A methionine on one helix of the target, an MGMT family protein from Armatimonadota, sits amid several hydrophobic side chains of the starting antibody Fv. All structures here are computed, and every verdict on binding is a prediction from a modelled interface, not a measurement.

Target: MTTNYDGKGLASELYERVAEIPEGYATSYSALGRSLSRPVSGLLVGKWMHRCPSDHPWWRVLAADGSLVVGRKDPMAGHEQRERLEAEGFAFTADGCLIFGERFWEP

Starting design: VH: EVQLQQSGPELEKPGASVKISCMASGYTFTKYLVNWVKQSNGKSLEWIGNIYPKYGFTRYNQKFKDKATLTVDKSSSTAYMQLKSLTSEDSAVYYCARSPFGPSSSAGMDYWGQGTSVTVSS VL: DIVMTQSPATLSVTPGDRVSLSCRASQSDDIVLHWYQQKSHESPRLLIKYLDDPDIPSRFSGSGSGSDFTLSINSVEPEDVGVYYCQNTDYDSYTFGSGTKLEIK

Modelled complex:
């Protein structure tokens, strides 16, 4: 990508890291941010996820507390994220937070 | 090959309704948003709304929420837009366009139909 | 309720010129911007440059951040005649700019 809308290649590195998340596992924005060649905040990772390729497992990335923060601005995406995670065997609390259990992926 | 094939031109009287179809092929219909766009006077583009075929969830531009109704038929991979209570201001070319579904509904419209001309006689 | 302002409305150029088309958003946060080209009698075409999109000529490039964005054409060709639209596609604002018509003298 030759646009200046994303960070200087770290966003591409992020998307490749997202592609590595195994089925049945999920991770946090902050964990991904710490794993990059130049660590960035979870807030910045969340911003870059706006352009994550649709064929990458973007639904396996959420807040560390288990909340599906993308659904706060985009209810369609939040609904789809929850459905895909449930299909992978994740359970949710009554408040709608994902229960990671032993399935938190450390990049 | 991704294609969006729209129904043909419409000539209608004021007060009538029209239903435009958009038949998708070459991709998994339920995995992409279908957007509808109005082009007036060969220039002005306005987003009307979109629909996610998997769930039938719709989002409308506030300007069009009382004018347009978006539906899908998953079995035929076809999206529809109905325009009601037509006036001369509804005379335009209408496009369907898909966009990838991602972590937000922020992706661009990567494939467009050929357009459907609607003319409302005065 | 984001307004996208494009300038100029019409740009008349000579083949080979380097040109820049401006697009300004009414706010600086949460702008996800795309550019479209519409040639006469055709549907709009998305000008996003993907690594795997060989149909987008390399002479087109986008730049900018915040509220100010530019589409650059580093050497205009006669086939580039058409209208160029910017668009914000963020969740709660799907707004097009008014367009810049590119013409060849």

Numbering is sequential along each chain. H: and L: mark the antibody's heavy and light chains; unprefixed residues, such as that methionine, Met76, are the target's. Each mutant is compared with the working design, the best so far, and its mutations carry forward only if it wins.

## Mutant 1

Problem: H:Leu33 packs against Met76, H:Pro103 against His50 and Trp58, and H:Ser105 hydrogen-bonds to Asp74. Would H:Leu33Arg, H:Pro103Gly and H:Ser105Ile disrupt binding?

Solution: Yes, predicted binding weakens, and no reliable pose emerges. Adding charge beside Met76, loosening CDR-H3 and removing a hydroxyl could each contribute.

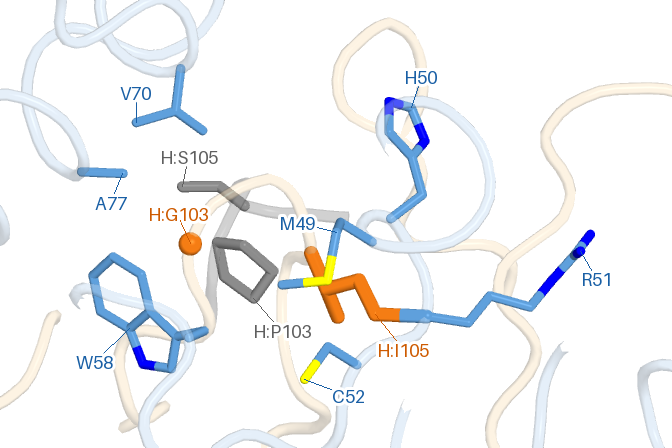
H:Pro103Gly and H:Ser105Ile near His50 and Trp58, with old side chains gray, new ones orange and target residues blue. The close-ups each come from a single predicted structure, whose polar contacts are dashed; only those that persist from model to model count as bonds in the text.

## Mutant 2

Problem: H:Phe57 rests on Met76 and His79, H:Ser105 bonds to Asp74, L:Tyr91 meets Lys73 and Asp74, and H:Gly108 has no steady partner. Is affinity likely to rise or fall with H:Phe57Gly, H:Ser105Gly, H:Gly108Ala and L:Tyr91Ile?

Solution: It is predicted to rise, making this the working design. H:Gly57 only grazes Met76, L:Ile91 grazes Asp74, and the hydrogen bonds from H:Ser105 and H:Ser106 disappear. These thinner contacts do not explain the gain.

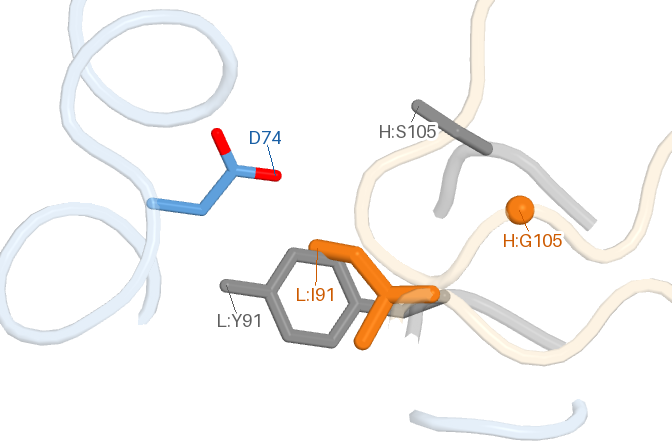
L:Tyr91Ile and H:Ser105Gly near Asp74, with the old binder overlaid on the new pose.

## Mutant 3

Problem: H:Leu33 now lacks steady contact, and H:Ser104 hydrogen-bonds to the His50 backbone. Is H:Leu33Phe with H:Ser104Gly better, worse or tied?

Solution: Better, by prediction, and both mutations stay. H:Phe33 reaches Met76, H:Gly104 brushes His50, and H:Pro103 gains Cys52. Aromatic rings suit methionine's polarizable sulfur, though the glycine may also help the loop settle.

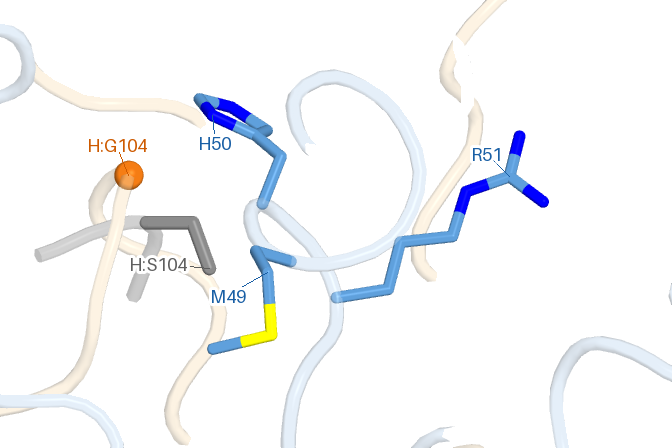
H:Ser104Gly beside Met49, His50 and Arg51.

## Mutant 4

Problem: H:Phe101 nestles among Trp58, Met76, Ala77 and Glu80, while L:Asp90 skims His50. Should we worry about H:Phe101Ser with L:Asp90Ser?

Solution: Yes, predicted binding worsens sharply, with no dependable pose. Serine probably leaves the ring's largely hydrophobic pocket empty, although the light-chain mutation may share responsibility.

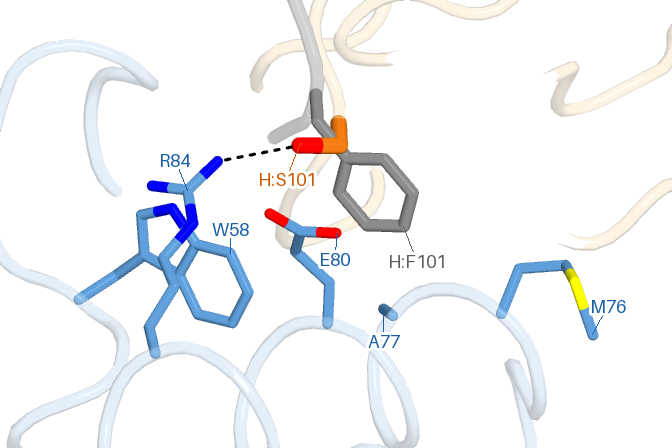
H:Phe101Ser among Trp58, Met76, Ala77 and Glu80.

## Mutant 5

Problem: H:Phe33 covers Met76, H:Phe101 fills its pocket, H:Pro100 grazes Ser54, and H:Gly102 grazes Ser54 and Trp58. What happens with H:Phe33Asp, H:Pro100Ala, H:Phe101Leu and H:Gly102Ile?

Solution: Modelled binding gets much weaker. H:Asp33 loses Met76 and H:Leu101 misses Trp58. H:Ile102 packs against His50 and Ser54, and L:Asp30 pairs with Lys47, but these additions apparently cannot replace the aromatic packing.

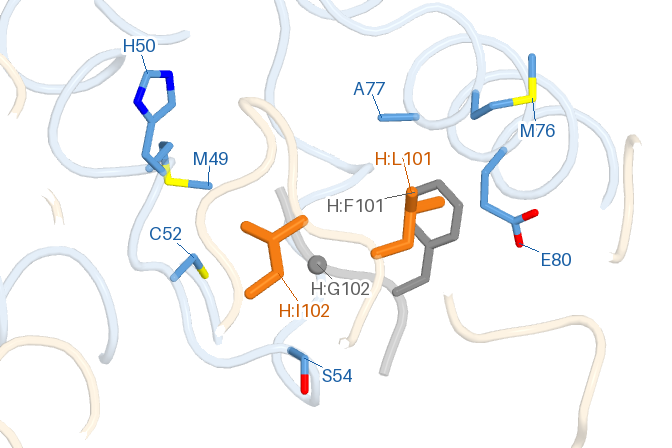
H:Phe101Leu and H:Gly102Ile near His50, Ser54 and Met76.

## Mutant 6

Problem: H:Tyr55 lies along Met76, His79, Glu80 and Glu83, and H:Phe101 occupies its pocket. In CDR-L2, L:Leu51 touches Tyr15 and L:Asp53 hydrogen-bonds to Thr2. Do H:Tyr55Glu, H:Phe101Arg, L:Leu51Lys and L:Asp53Glu push affinity up or down?

Solution: Far down, by prediction, and the pose is uncertain. Three packing residues become charged, and H:Glu55 would plausibly repel the helix's glutamates.

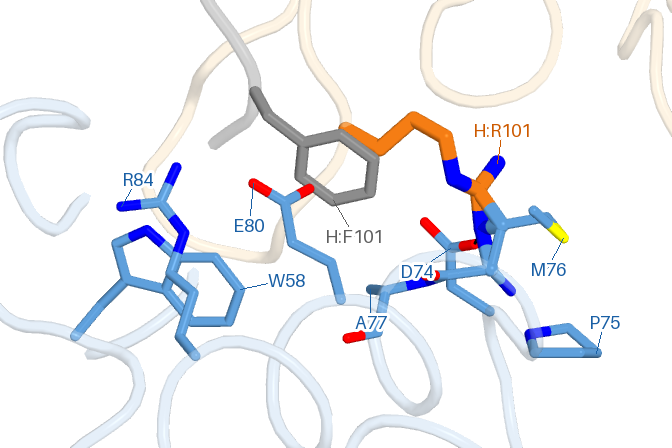
H:Phe101Arg near Trp58, Met76 and Glu80.

## Mutant 7

Problem: H:Phe101 sits against Trp58 and the Met76 helix, L:Leu51 meets Tyr15, and L:Asp90 brushes His50. Would H:Phe101Trp, L:Leu51Phe and L:Asp90Asn disrupt binding?

Solution: Yes, severely in the model. H:Trp101 keeps the same partners and L:Phe51 adds Pro53, but H:Tyr55 loses Glu83, H:Pro103 loses Cys52, and L:Asn90 has no steady contact. The larger rings may displace their neighbours.

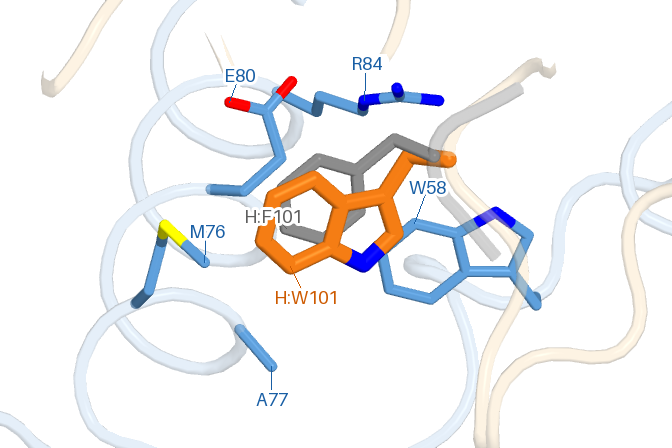
H:Phe101Trp among Trp58, Met76, Ala77 and Glu80.

## Mutant 8

Problem: H:Phe33 and H:Tyr52 both press on Met76, and the tyrosine also packs against and hydrogen-bonds to Glu80. Is a gain or loss likely from H:Phe33His with H:Tyr52Ser?

Solution: A large loss is predicted. H:His33 barely reaches Met76, H:Ser52 loses Glu80, and the salt bridge from H:Arg59 to Asp74 breaks. Smaller, more polar side chains seem to loosen the whole patch.

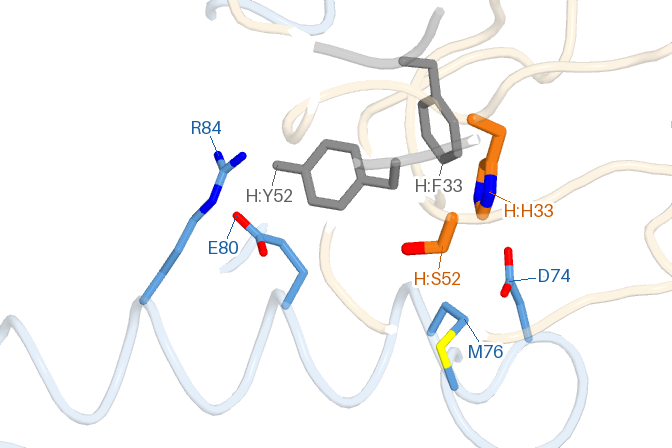
H:Tyr52Ser and H:Phe33His near Asp74, Met76 and Glu80.

## Mutant 9

Problem: H:Tyr52 holds Met76 and Glu80, H:Gly102 skims Ser54 and Trp58, L:Ile31 grazes Arg51, and L:Tyr50 contacts Tyr5 and Arg51. Is the mutant with H:Tyr52Trp, H:Gly102Trp, L:Ile31Val and L:Tyr50Ser better, worse or tied?

Solution: Much worse, as computed. H:Trp52 lacks the Glu80 hydrogen bond, L:Ser50 loses Tyr5, and H:Trp102 lands on Cys52, Pro53 and Ser54. The pose shifts, perhaps to accommodate the tryptophans, and both H:Phe33 and H:Phe101 leave Met76.

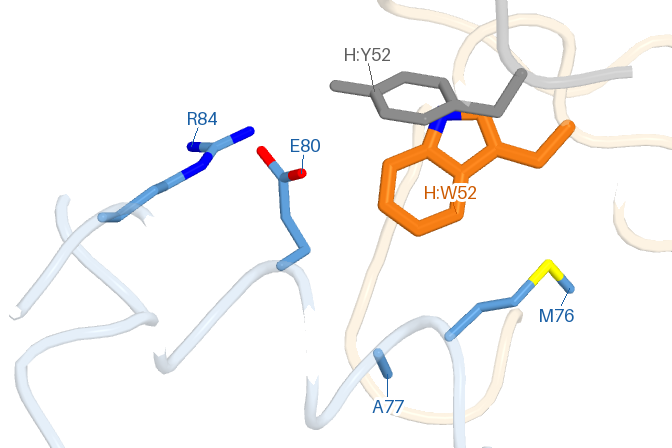
H:Tyr52Trp beside Met76 and Glu80.

## Mutant 10

Problem: H:Gly57 just brushes Met76, and L:Asp53 hydrogen-bonds to Thr2. Are H:Gly57Tyr and L:Asp53Tyr cause for concern?

Solution: Yes, predicted binding drops steeply. The tyrosines reach Met76 and Thr3, respectively, but light-chain contacts with Asn4 and Asp6 vanish, including a backbone hydrogen bond. Extra bulk may dislodge the target's N-terminal segment.

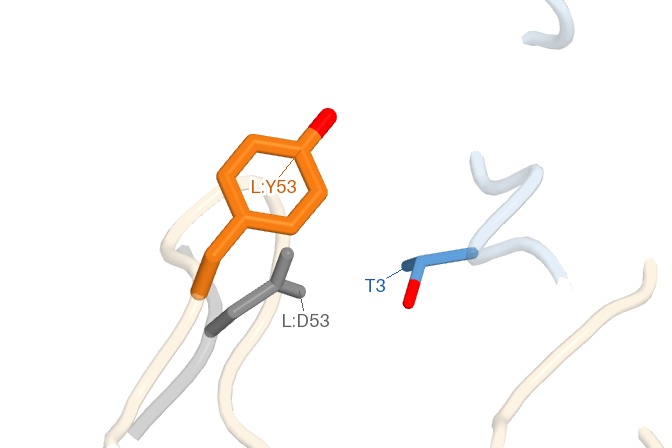
L:Asp53Tyr beside Thr3, with the old binder overlaid on the new pose.

## Mutant 11

Problem: H:Lys54 forms salt bridges with Glu80 and Glu83, H:Phe101 fills its pocket, L:Asp53 bonds to Thr2, and L:Ile91 rests on Asp74. What follows from H:Lys54Asn, H:Phe101Leu, L:Asp53Val and L:Ile91Val?

Solution: Modelled binding weakens. H:Asn54 hydrogen-bonds to Glu83 and H:Lys31 takes over the salt bridges, while H:Tyr55 loses Met76 and Glu83. H:Leu101 keeps the pocket contacts but may fill the space less well than a flat ring.

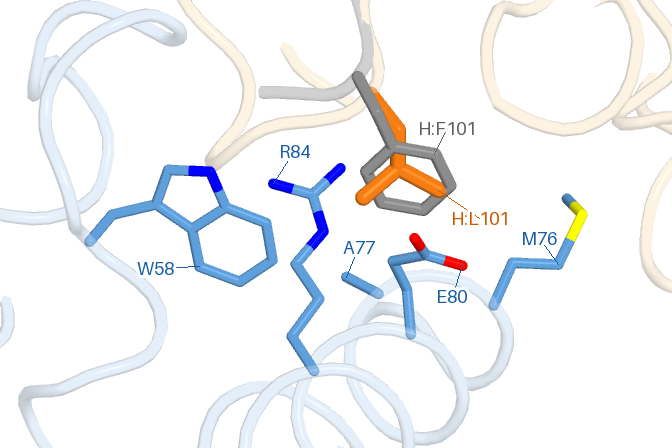
H:Phe101Leu among Trp58, Met76, Ala77 and Glu80.

## Mutant 12

Problem: H:Gly57 grazes Met76, L:Asp90 grazes His50, and L:Ile91 packs against Asp74. Which way do H:Gly57Ser, L:Asp90Asn and L:Ile91Val move affinity?

Solution: Down, the model suggests. H:Ser57 touches Met76, but both CDR-L3 residues lose steady contact. Valine may be too short, although it did reach Asp74 in mutant 11.

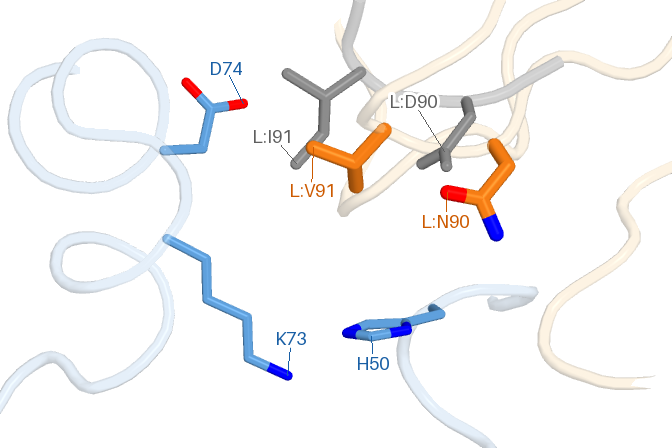
L:Ile91Val and L:Asp90Asn near His50, Lys73 and Asp74.

## Mutant 13

Problem: H:Tyr52 holds Met76 and Glu80, H:Arg59 pairs with Asp74, and H:Ser106 skims His50 and Cys52. Would H:Tyr52Val, H:Arg59Lys and H:Ser106Lys disrupt binding?

Solution: Yes, the predicted loss is large, and no convincing pose remains. Like serine and tryptophan before it, valine presumably cannot match tyrosine's ring and hydroxyl together, though either lysine could also hurt.

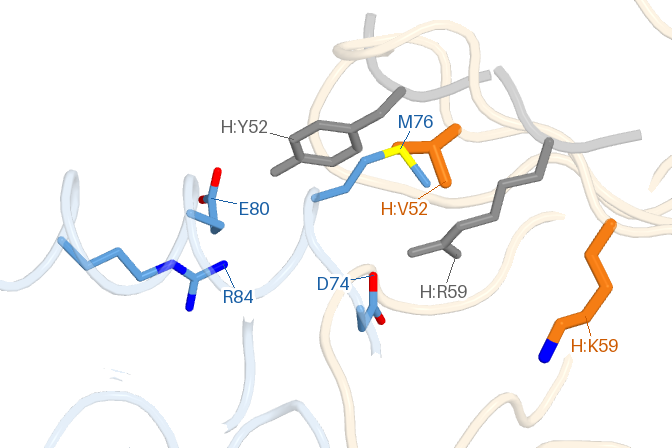
H:Tyr52Val and H:Arg59Lys near Asp74, Met76 and Glu80.

## Mutant 14

Problem: Framework residue L:Lys49 brushes Thr3 and Tyr5, while L:Tyr50 packs against Tyr5 and hydrogen-bonds to Arg51. Should L:Lys49Ile with L:Tyr50Ile gain or lose affinity?

Solution: It is expected to lose heavily. L:Ile50 only grazes Tyr5 and Lys8, L:Ile49 has no steady partner, and the pose shifts, breaking backbone hydrogen bonds to Asn4. The tyrosine probably helps position the N-terminal segment.

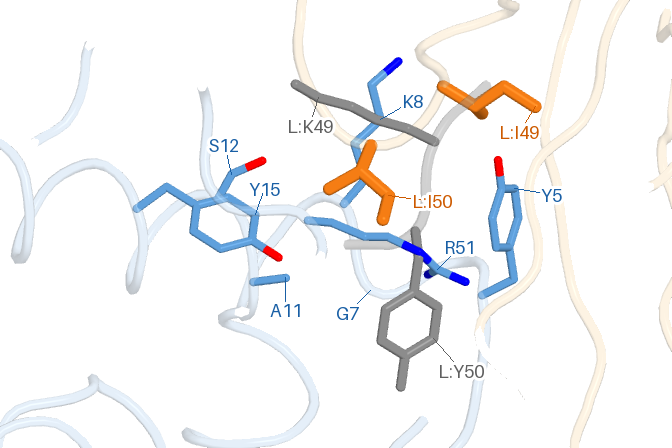
L:Tyr50Ile and L:Lys49Ile near Tyr5, Lys8 and Arg51, with the old binder overlaid on the new pose.

## Mutant 15

Problem: L:Leu51 touches Tyr15, L:Asp53 bonds to Thr2, and L:Tyr94 has no steady contact. Is the mutant with L:Leu51Met, L:Asp53Thr and L:Tyr94Gln better, worse or tied?

Solution: Better, by prediction, so all three join the working design. L:Met51 makes a backbone hydrogen bond to Thr3, L:Thr53 skims Met1 and Thr3, and L:Gln94 stays clear. The N-terminal segment may sit more comfortably, but no mutation is isolated.

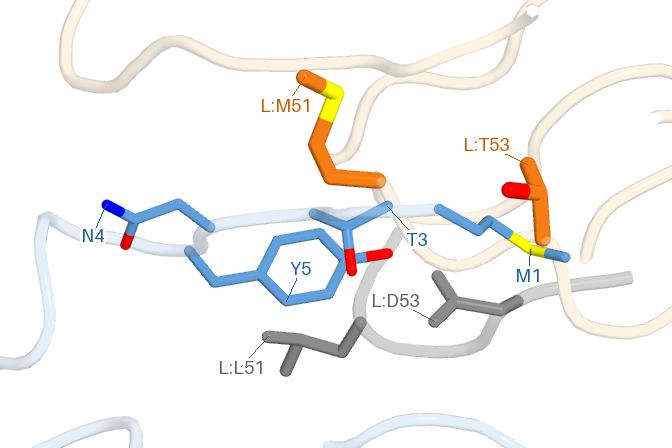
L:Leu51Met and L:Asp53Thr near Met1 and Thr3, with the old binder overlaid on the new pose.

## Mutant 16

Problem: H:Pro103 packs against Cys52 and Trp58, while H:Pro100 and H:Ala107 graze Ser54. Should H:Pro100Leu, H:Pro103Asn and H:Ala107Val worry us?

Solution: Yes, predicted binding declines. H:Leu100 reaches Ser54 and Asp55, and H:Asn103 trades Cys52 for a hydrogen bond to the Met49 backbone. Removing two prolines may cost CDR-H3 more in rigidity than these contacts repay.

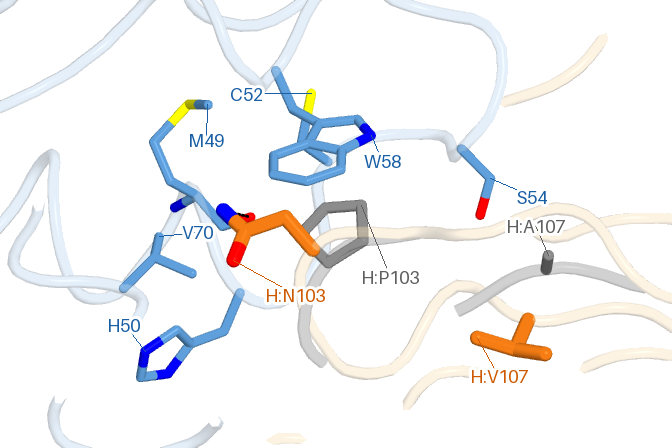
H:Pro103Asn and H:Ala107Val near Met49, Ser54 and Trp58.

## Mutant 17

Problem: H:Lys31 has no steady partner, while H:Tyr55 lies along Met76, His79, Glu80 and Glu83 and hydrogen-bonds to Glu80. What happens with H:Lys31Ser and H:Tyr55Phe?

Solution: Modelled binding improves, and both mutations are kept. H:Phe55 retains the packing without the hydrogen bonds, and H:Ser31 stays clear. The hydroxyl seems dispensable, perhaps because burying it costs as much as its bonds return; either mutation could supply the gain.

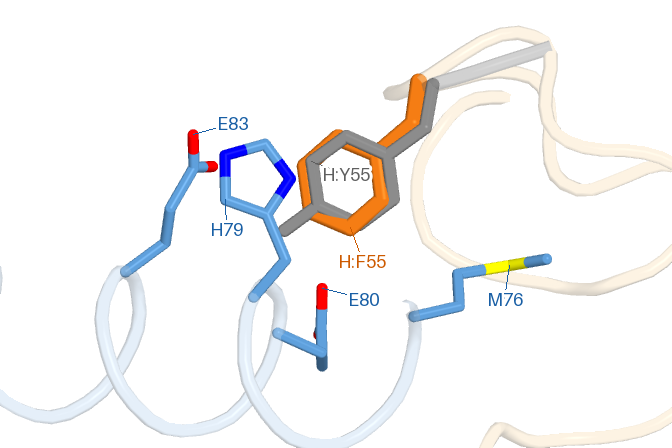
H:Tyr55Phe against Met76, His79, Glu80 and Glu83.

## Mutant 18

Problem: H:Ser106 brushes Cys52, and L:Pro54 has no steady contact. Do H:Ser106Val and L:Pro54Leu push affinity up or down?

Solution: Neither, the prediction suggests, so the working design stands. H:Val106 packs against Arg51 and Pro53, and H:Gly104 gains a backbone hydrogen bond to His50. The contacts do not explain why this brings no benefit.

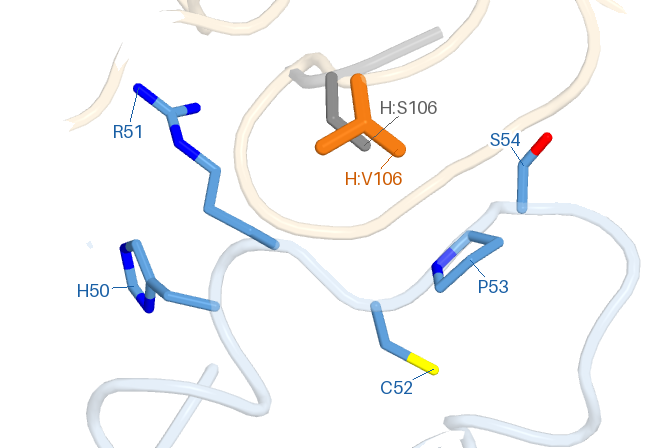
H:Ser106Val near Arg51, Cys52 and Pro53.

## What the target wants

The best design is mutant 17, which also carries the mutations of mutants 2, 3 and 15. It has a confidently modelled interface and is predicted to bind far better than the start.

Final design: VH: EVQLQQSGPELEKPGASVKISCMASGYTFTSYFVNWVKQSNGKSLEWIGNIYPKFGGTRYNQKFKDKATLTVDKSSSTAYMQLKSLTSEDSAVYYCARSPFGPGGSAAMDYWGQGTSVTVSS VL: DIVMTQSPATLSVTPGDRVSLSCRASQSDDIVLHWYQQKSHESPRLLIKYMDTPDIPSRFSGSGSGSDFTLSINSVEPEDVGVYYCQNTDIDSQTFGSGTKLEIK

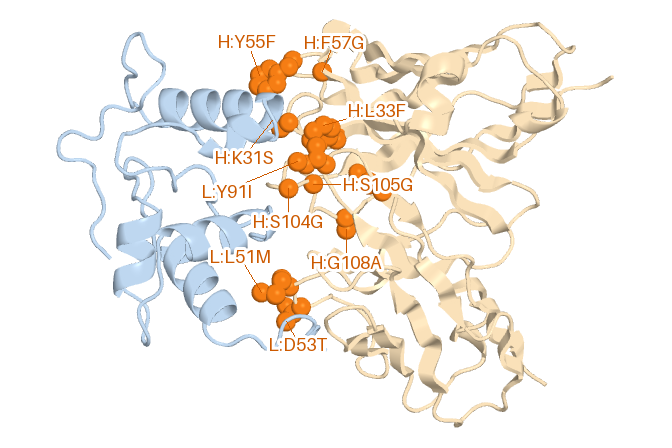
The final complex, with the target pale blue, the binder pale orange and side chains that differ from the start as orange spheres.

The predictions favor aromatic rings around Met76: H:Phe33, H:Phe55, H:Tyr52 with its hydroxyl on Glu80, and H:Phe101 reaching to Trp58. Positive side chains flank them, H:Lys54 meeting Glu80 and H:Arg59 meeting Asp74, where L:Ile91 also packs. H:Pro103 sits against Cys52 and Trp58, with glycine suiting H:57, H:104 and H:105. The light chain holds Tyr5 with L:Leu33, L:Ile48, L:Tyr50 and L:Phe69, while L:Met51 meets Tyr15 and L:Asp90 pairs with Arg51.

The predictions disfavor charged or small polar replacements for the rings, bulk at H:102 or L:53, and removing the CDR-H3 prolines. Every mutant altering H:Phe101, H:Tyr52 or L:Tyr50 fares worse, though always with other mutations alongside. Preserving that packing appears to matter more than adding contacts.